# Recognizing an Hpt domain with a helical minibinder

A phenylalanine sits in a loop between helices of an Hpt domain-containing protein from Pseudovibrio, offering its aromatic ring to a partner. Beside it runs a largely hydrophobic surface with charged residues at its edges. This is the target site for a 68-residue minibinder.

Target sequence: MTVQKMDWSHLDRVTFGDASLQKQVLTMFCDQARDFIEQLRVVNASDEAVTILHTLKGSSRGIGANDLADFVEEEEMRCLAGEMIRLDDLFAEIRVVCEIIEGKAAS

Starting binder: SKEIRKARKRVRVREKAARKLKRKIKKAEKKGASEEDEEIIKLAKELLGFIKQMIKEAKRELKRLLNQ

The two are predicted to dock like this:
């Protein structure tokens, strides 16, 4: 089985099969993730950045975006160690997930 | 303004989602008792926590816009 960027079965289980709720949760995630991108441009390598990354990690796992959550965890650890967040790579990972989400909504 | 109207709607939509998920969790707690049901309920409660955090953030943004 190929590892997917989205574990759709997870999302379905935690929303009890409610498609409307799933769409609402996914919209919330993409809205917040794009806001986090803008915030991280300003506060890189700070306690504020660690808080943002921690939140994004949790929300990514919550919707079933485990690969993204793992990448964010690595960036959180780098930030805690005083290293700069790899912002271009992180933004690309976020974009991939949101494009998958938006593409699924269109079908 | 358009920004304030969008921010108010974002809060309402997120609150509605949280209420819906909370009701589903309560229903599942009354119905199921299996280990699988308990794990699903735990994960759904974590998702509810995420939604509640996102409501808090949406309310903070709305307050910011209203105070400009």
């Amino acid at each position: 089985m190929t590892v997917q960027k989205m574990d759709w079965s997870h999302l379905d289980r935690v929303t009890f099969g409610d498609a409307s709720l799933q769409k609402q949760v996914l919209t919330m995630f993409c809205d917040q993730a794009r806001d986090f991108i803008e915030q991280l441009r300003v506060v890189n390598a700070s306690d504020e950045a660690v808080t943002i990354l921690h939140t994004l990690k949790g929300s990514s796992r919550g919707i079933g975006a485990n690969d993204l959550a793992d990448f964010v965890e690595e960036e959180e650890m780098r930030c805690l160690a005083g290293e700069m967040i790899r912002l271009d790579d992180l933004f690309a990972e976020i974009r991939v997930v949101c494009e998958i989400i938006e593409g699924k909504a269109a079908s | 303004s358009k920004e304030i109207r969008k921010a108010r709607k974002r809060v309402r939509v997120r609150e509605k989602a949280a209420r819906k998920l909370k009701r589903k969790i309560k229903k599942a707690e009354k119905k199921g008792a299996s280990e699988e049901d308990e794990e699903i309920i735990k994960l759904a409660k974590e998702l509810l926590g995420f939604i509640k955090q996102m409501i808090k953030e949406a309310k903070r943004e709305l307050k910011r816009l209203l105070n400009q």

All structures and outcomes here come from computation, with no laboratory measurement behind them. In the starting model, the binder's first helix lies against the target's loop residues F16 and D18, while its second runs from target H10 to Q32. Mutations always refer to the binder, and each candidate is compared with the incumbent, the best design so far.

## The target's M28 and the surrounding helices

The first candidate carries R14→T, replacing a first-helix arginine that rests against target M28. The mutation is predicted to be deleterious. Threonine still touches M28, but binder A17 loses contact with target Q24. The short, branched side chain may support this stretch of the interface less well than arginine's long one.

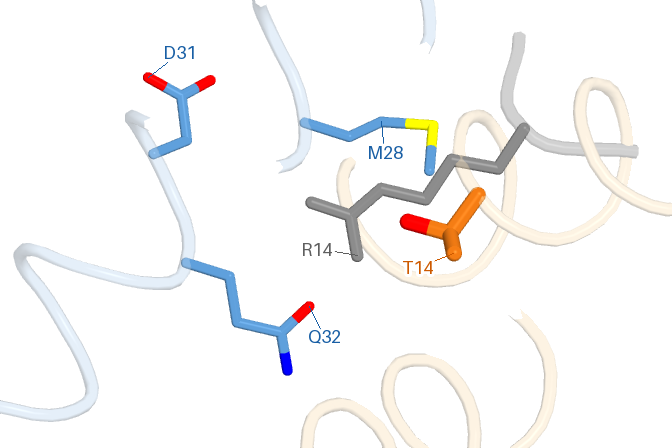
R14→T beside target M28, D31 and Q32, with the old side chain in gray, the new one in orange and target residues in blue. These views use one predicted model apiece and draw its polar contacts as dashes; the text counts only contacts that most of the models share.

On the second helix, M54→I alters a methionine lying against target M28 and Q32. The effect is predicted to be neutral, and the starting design stays. Isoleucine keeps both contacts and binder F50 gains one with target T55, so one hydrophobic side chain seems to serve about as well as the other.

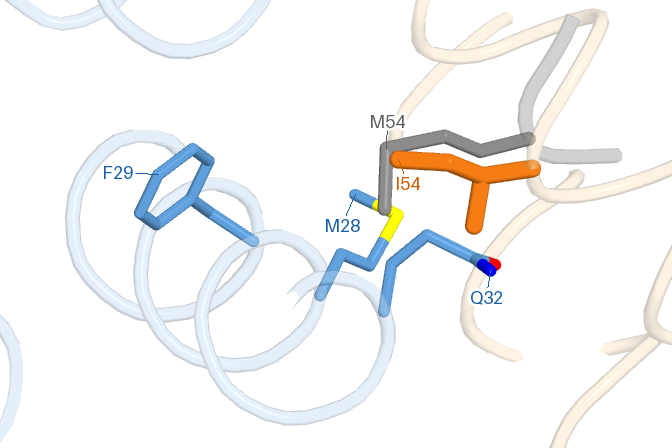
M54→I with target M28, F29 and Q32.

The next candidate combines A28→Y, I40→D, A44→M and L47→W. Beforehand, all but L47 touch target F16; I40 also meets target R13, A44 meets V14, and L47 meets V14, V25 and G62. The set is predicted to destabilize the complex greatly. D40 forms a salt bridge with target R13 but leaves F16, and W47 adds target I63 and a hydrogen bond to the G62 backbone. Elsewhere, binder L21 loses target L21 and binder F50 loses target S59. Three enlarged side chains may crowd the interface, though no single mutation can be blamed.

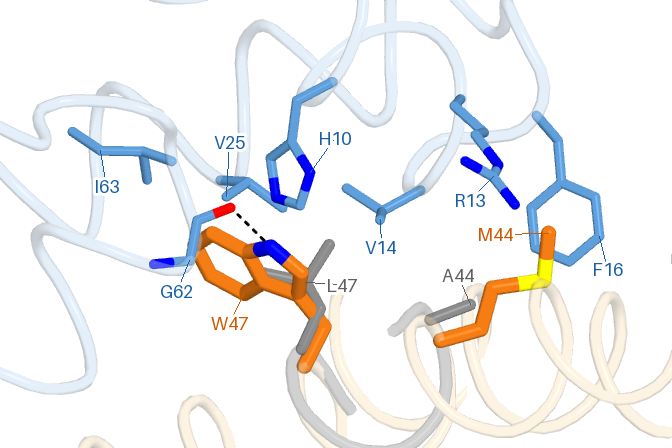
L47→W and A44→M among target V14, F16, V25, G62 and I63.

M54→R puts a positive charge in place of the methionine touching target M28 and Q32. This candidate scores above the starting design and becomes the incumbent. Arginine packs against the same residues, so those contacts alone do not explain the gain. Plausibly, its hydrocarbon stem substitutes for methionine while its tip complements the nearby acidic target residues D31 and D35.

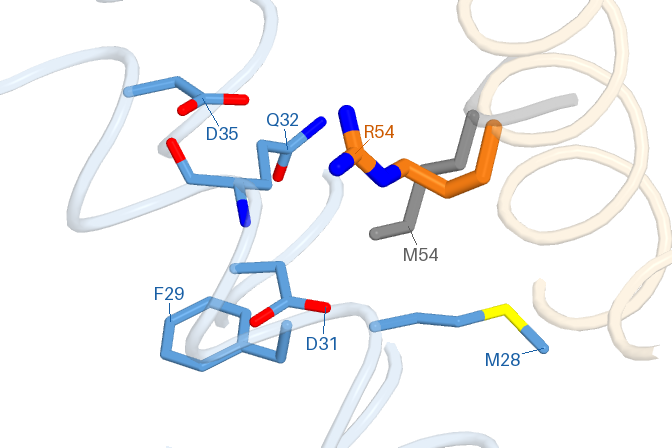
M54→R near target M28, Q32, D31 and D35.

A33→P changes a binder loop residue with no steady target contact. It is predicted to be neutral and is not kept. Proline also stays clear of the target, which probably explains the tolerance. This model does show a salt bridge between binder R54 and target D35.

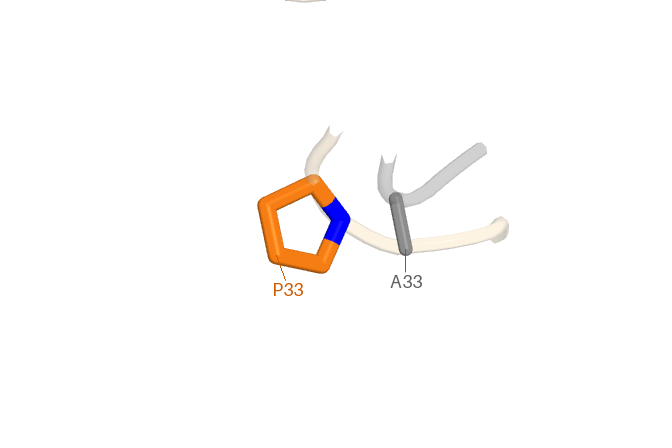
A33→P, with no target residue close enough to draw.

F50→M replaces a second-helix ring that sits against target M28, F29 and S59. The candidate scores far below the incumbent. Methionine holds only M28, and a new contact between binder L47 and target G62 does not compensate. Hydrophobicity alone appears insufficient: a flat, rigid ring can span a surface that a slender, flexible chain does not.

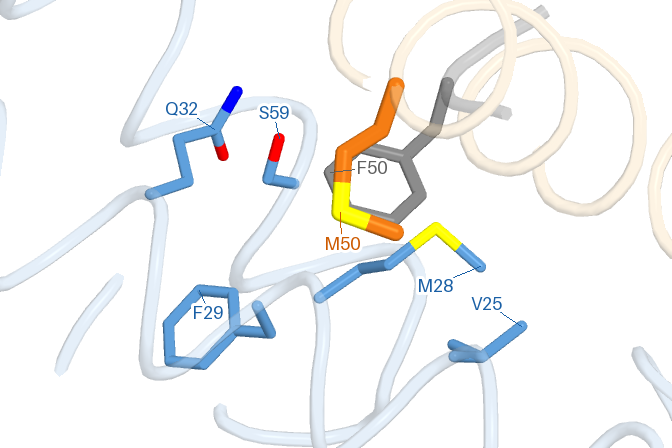
F50→M among target V25, M28, F29, Q32 and S59.

## The target's F16 loop and the charged edges

Binder K24 lies against target F16 and D18 and forms a salt bridge with the latter. K24→H is predicted to be neutral, leaving the incumbent in place. Histidine touches both residues and hydrogen-bonds to D18, while binder K20 stops packing against D18. The salt bridge at position 24 seems replaceable.

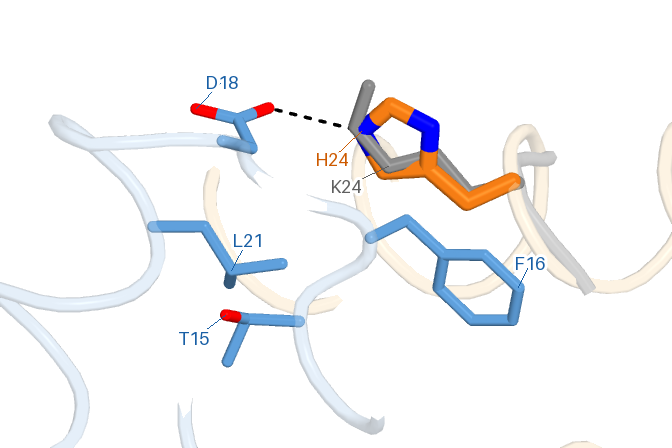
K24→H beside target T15, F16, D18 and L21.

V13→I, R14→V, I40→V and R54→T come together. In the incumbent, V13 grazes target Q24, R14 touches target M28 and pairs with D31, I40 meets target R13 and F16, and R54 meets target M28 and Q32. The combination is predicted to be strongly deleterious. Positions 13 and 40 keep their contacts, but V14 and T54 retain only M28. Removing both arginines from an acidic edge is a likely cause, although their effects are not separated.

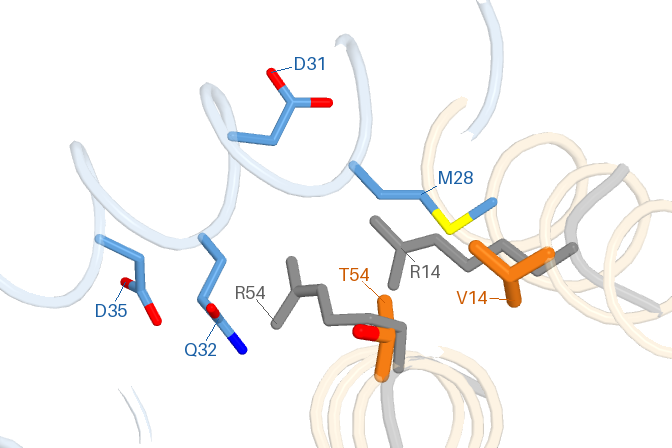
R54→T and R14→V facing target M28, D31, Q32 and D35.

K24→E reverses the charge of the lysine that touches target F16 and pairs with D18. The candidate scores level with the incumbent and is not adopted. Glutamate gives up D18 but still packs against F16. Exposed salt bridges often contribute little because water competes for both partners, which may be why lysine, histidine and glutamate all serve here.

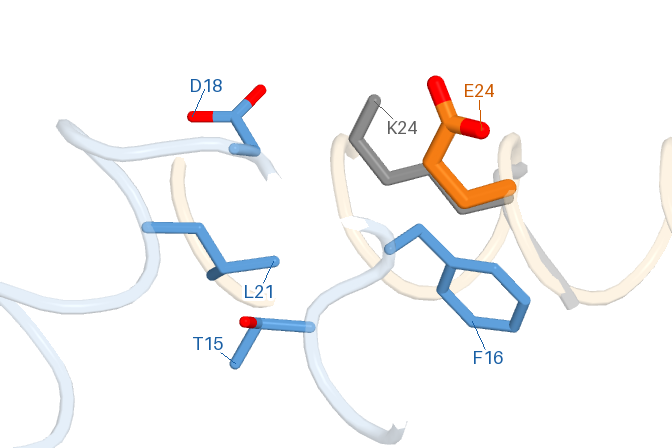
K24→E next to target F16, D18 and L21.

Another candidate joins R14→E, A44→I, L47→Y and R54→K. The original arginines both touch target M28, with R14 also reaching D31 and R54 reaching Q32; A44 and L47 share target V14 and touch F16 and V25, respectively. A large destabilization of the complex is predicted, and the binder adopts a different pose. I44 now meets target L21 and V25, Y47 meets target L21, Q24 and M28, and neither E14 nor K54 holds a steady contact. Added bulk and charge repulsion could both contribute, but the shift obscures individual effects.

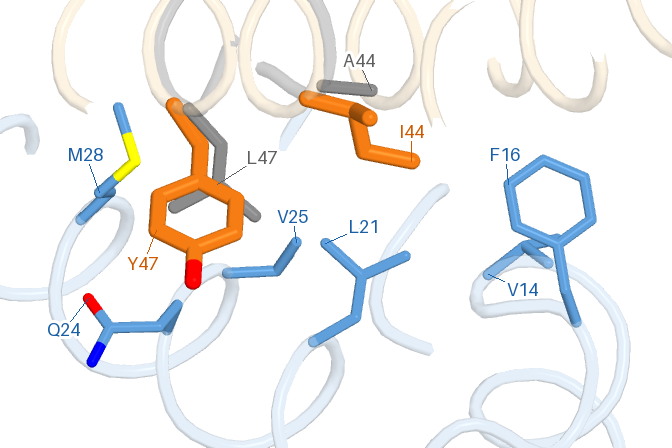
L47→Y and A44→I near target V14, F16, L21, Q24, V25 and M28, with the old binder laid onto the new pose.

A17→S, L21→Q, K24→H and L43→D introduce polar side chains on both helices. Beforehand, A17 brushes target L21, Q24 and M28, binder L21 packs against target F16 and L21, K24 meets target F16 and D18, and L43 touches target H10. The set is predicted to be beneficial, and all four mutations pass into the new incumbent.

Q21 hydrogen-bonds to the backbone of target V14 while still touching target L21. H24 hydrogen-bonds to target D18, and binder K20 to target S20. S17 and D43 keep their predecessors' contacts, while binder I25 and L47 lose target F16 and V14, respectively. Well-placed hydrogen bonds may outweigh the lost packing. Since K24→H alone is neutral, the gain probably involves the other mutations or their combination.

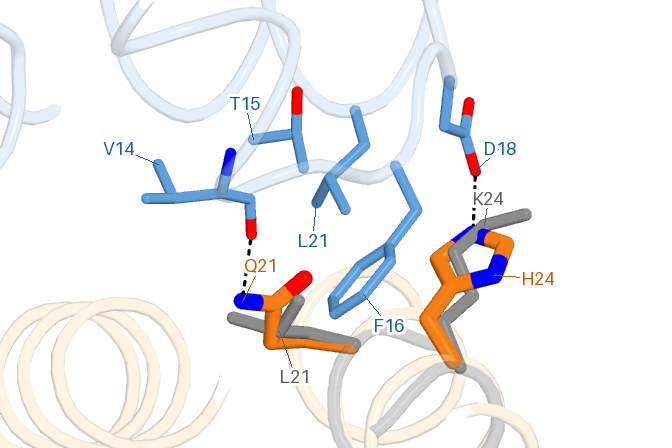
K24→H and L21→Q beside target V14, T15, F16, D18 and L21.

I40→T alters the isoleucine resting on target R13 and F16. The change is predicted to be neutral and is not carried forward. Threonine preserves both contacts and adds a hydrogen bond to R13, while binder A44 loses target V14. Its similarly branched shape probably lets it fill the same role.

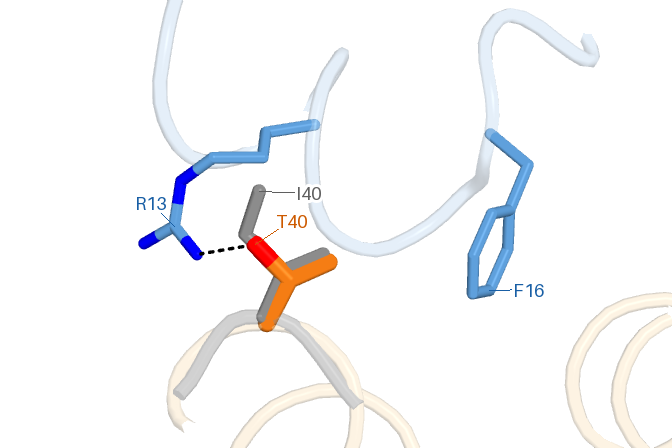
I40→T against target R13 and F16.

## The contact faces of both binder helices

The next candidate carries K20→S, L47→I, F50→V and R54→V. In the incumbent, K20 bonds to target D18 and S20, L47 touches target V25, F50 spans target M28, F29 and S59, and R54 meets target M28 and Q32 while pairing with D35. It scores far below the incumbent. The binder's S20 only grazes target D18, V50 keeps just S59 and V54 just M28, although I47 adds target G62. Shortening three side chains removes two salt bridges and the aromatic packing together, and the cost is probably shared.

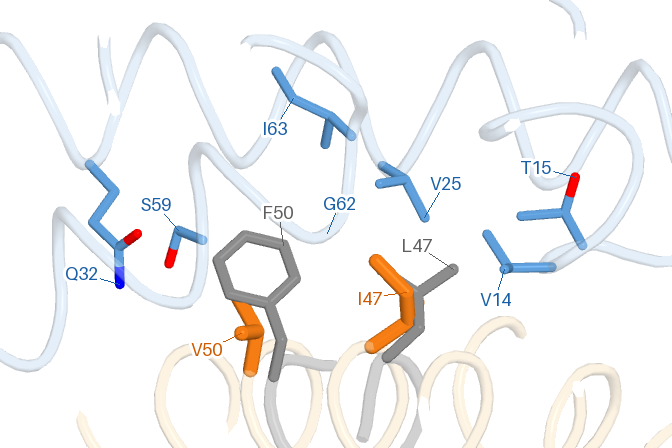
L47→I and F50→V near target V25, Q32, S59, G62 and I63.

R14→T, S17→V, K20→Y and H24→F all fall on the first helix. The outgoing R14 and K20 pair with target D31 and D18, respectively, S17 lightly touches target L21, Q24 and M28, and H24 packs against target F16 and hydrogen-bonds to D18. The group is predicted to destabilize the complex severely. V17 packs against target Q24 and M28 and F24 adds target L21, but Y20 has no steady partner, and the polar bonds to D18 and D31 disappear. Extra hydrophobic contact apparently cannot replace them, though only R14→T has been seen to be deleterious alone, in the starting design.

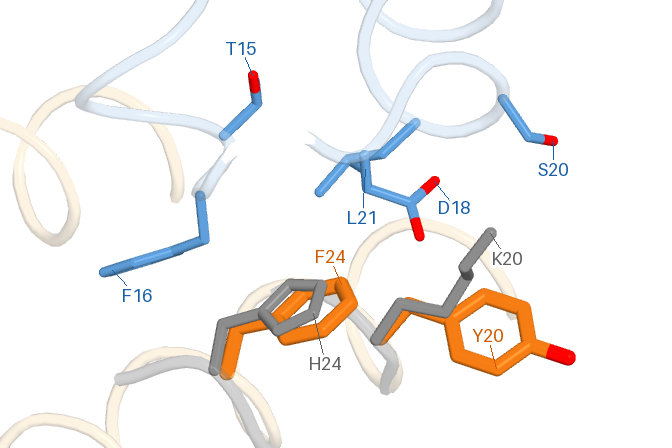
H24→F and K20→Y beside target F16, D18, S20 and L21.

Q21→F replaces the glutamine that touches target L21 and hydrogen-bonds to the backbone of target V14. This candidate scores below the incumbent. The ring packs against target V14, F16 and L21 but cannot make that bond. Binder I25 regains target F16, whereas K20 loses its bond to target S20, I40 loses F16 and A44 loses V14. Both the missing hydrogen bond and the ring's bulk may matter.

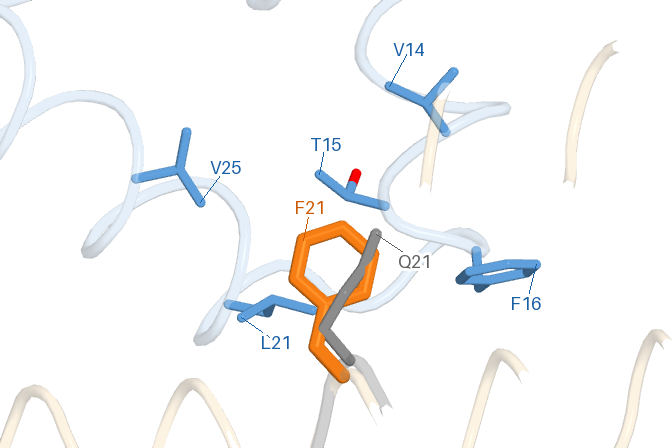
Q21→F among target V14, T15, F16, L21 and V25.

R14→Y, D43→S, F50→W and R54→Y are tested together. Beforehand, the arginines flank target M28 and pair with D31 and D35, D43 touches target H10, and F50 covers target M28, F29 and S59. The result is predicted to be highly deleterious. The tyrosines keep M28, and Y54 hydrogen-bonds to target S59, but both salt bridges vanish. W50 trades target F29 for V25, and S43 only skims target H10 and V14. Lost charge pairing and a poorer ring fit are plausible causes that this candidate cannot separate.

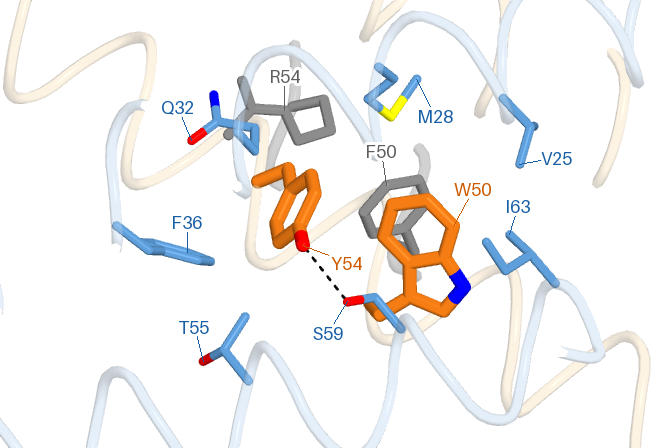
F50→W and R54→Y near target V25, M28, Q32, T55 and S59.

## What this target wants

The best design carries A17→S, L21→Q, K24→H, L43→D and M54→R. It scores far above the starting design, and its interface is predicted with confidence.

Final binder: SKEIRKARKRVRVREKSARKQKRHIKKAEKKGASEEDEEIIKDAKELLGFIKQRIKEAKRELKRLLNQ

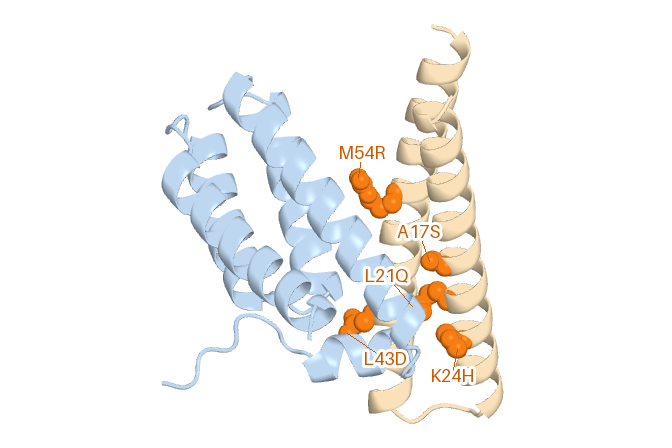
The final complex, with the target in pale blue, the binder in pale orange and side chains that differ from the start as orange spheres.

The predictions favor a hydrophobic center with polar partners around it. Binder position 50 calls for phenylalanine against target M28, F29 and S59, alongside L47 and I51 on target V25. Arginines at binder positions 14 and 54 suit the acidic edge, packing against target M28 while reaching D31 and D35. Near the target's loop, glutamine at binder position 21 is preferred to phenylalanine and can bond to the V14 backbone, while binder K20 engages target D18 and S20.

Binder positions 24 and 40 are more forgiving, and every variant tolerated there keeps contact with target F16. The predictions argue against giving up the ring at position 50 or the arginines. They also discourage enlarging A44 and L47 together, although that evidence comes only from candidates carrying other mutations.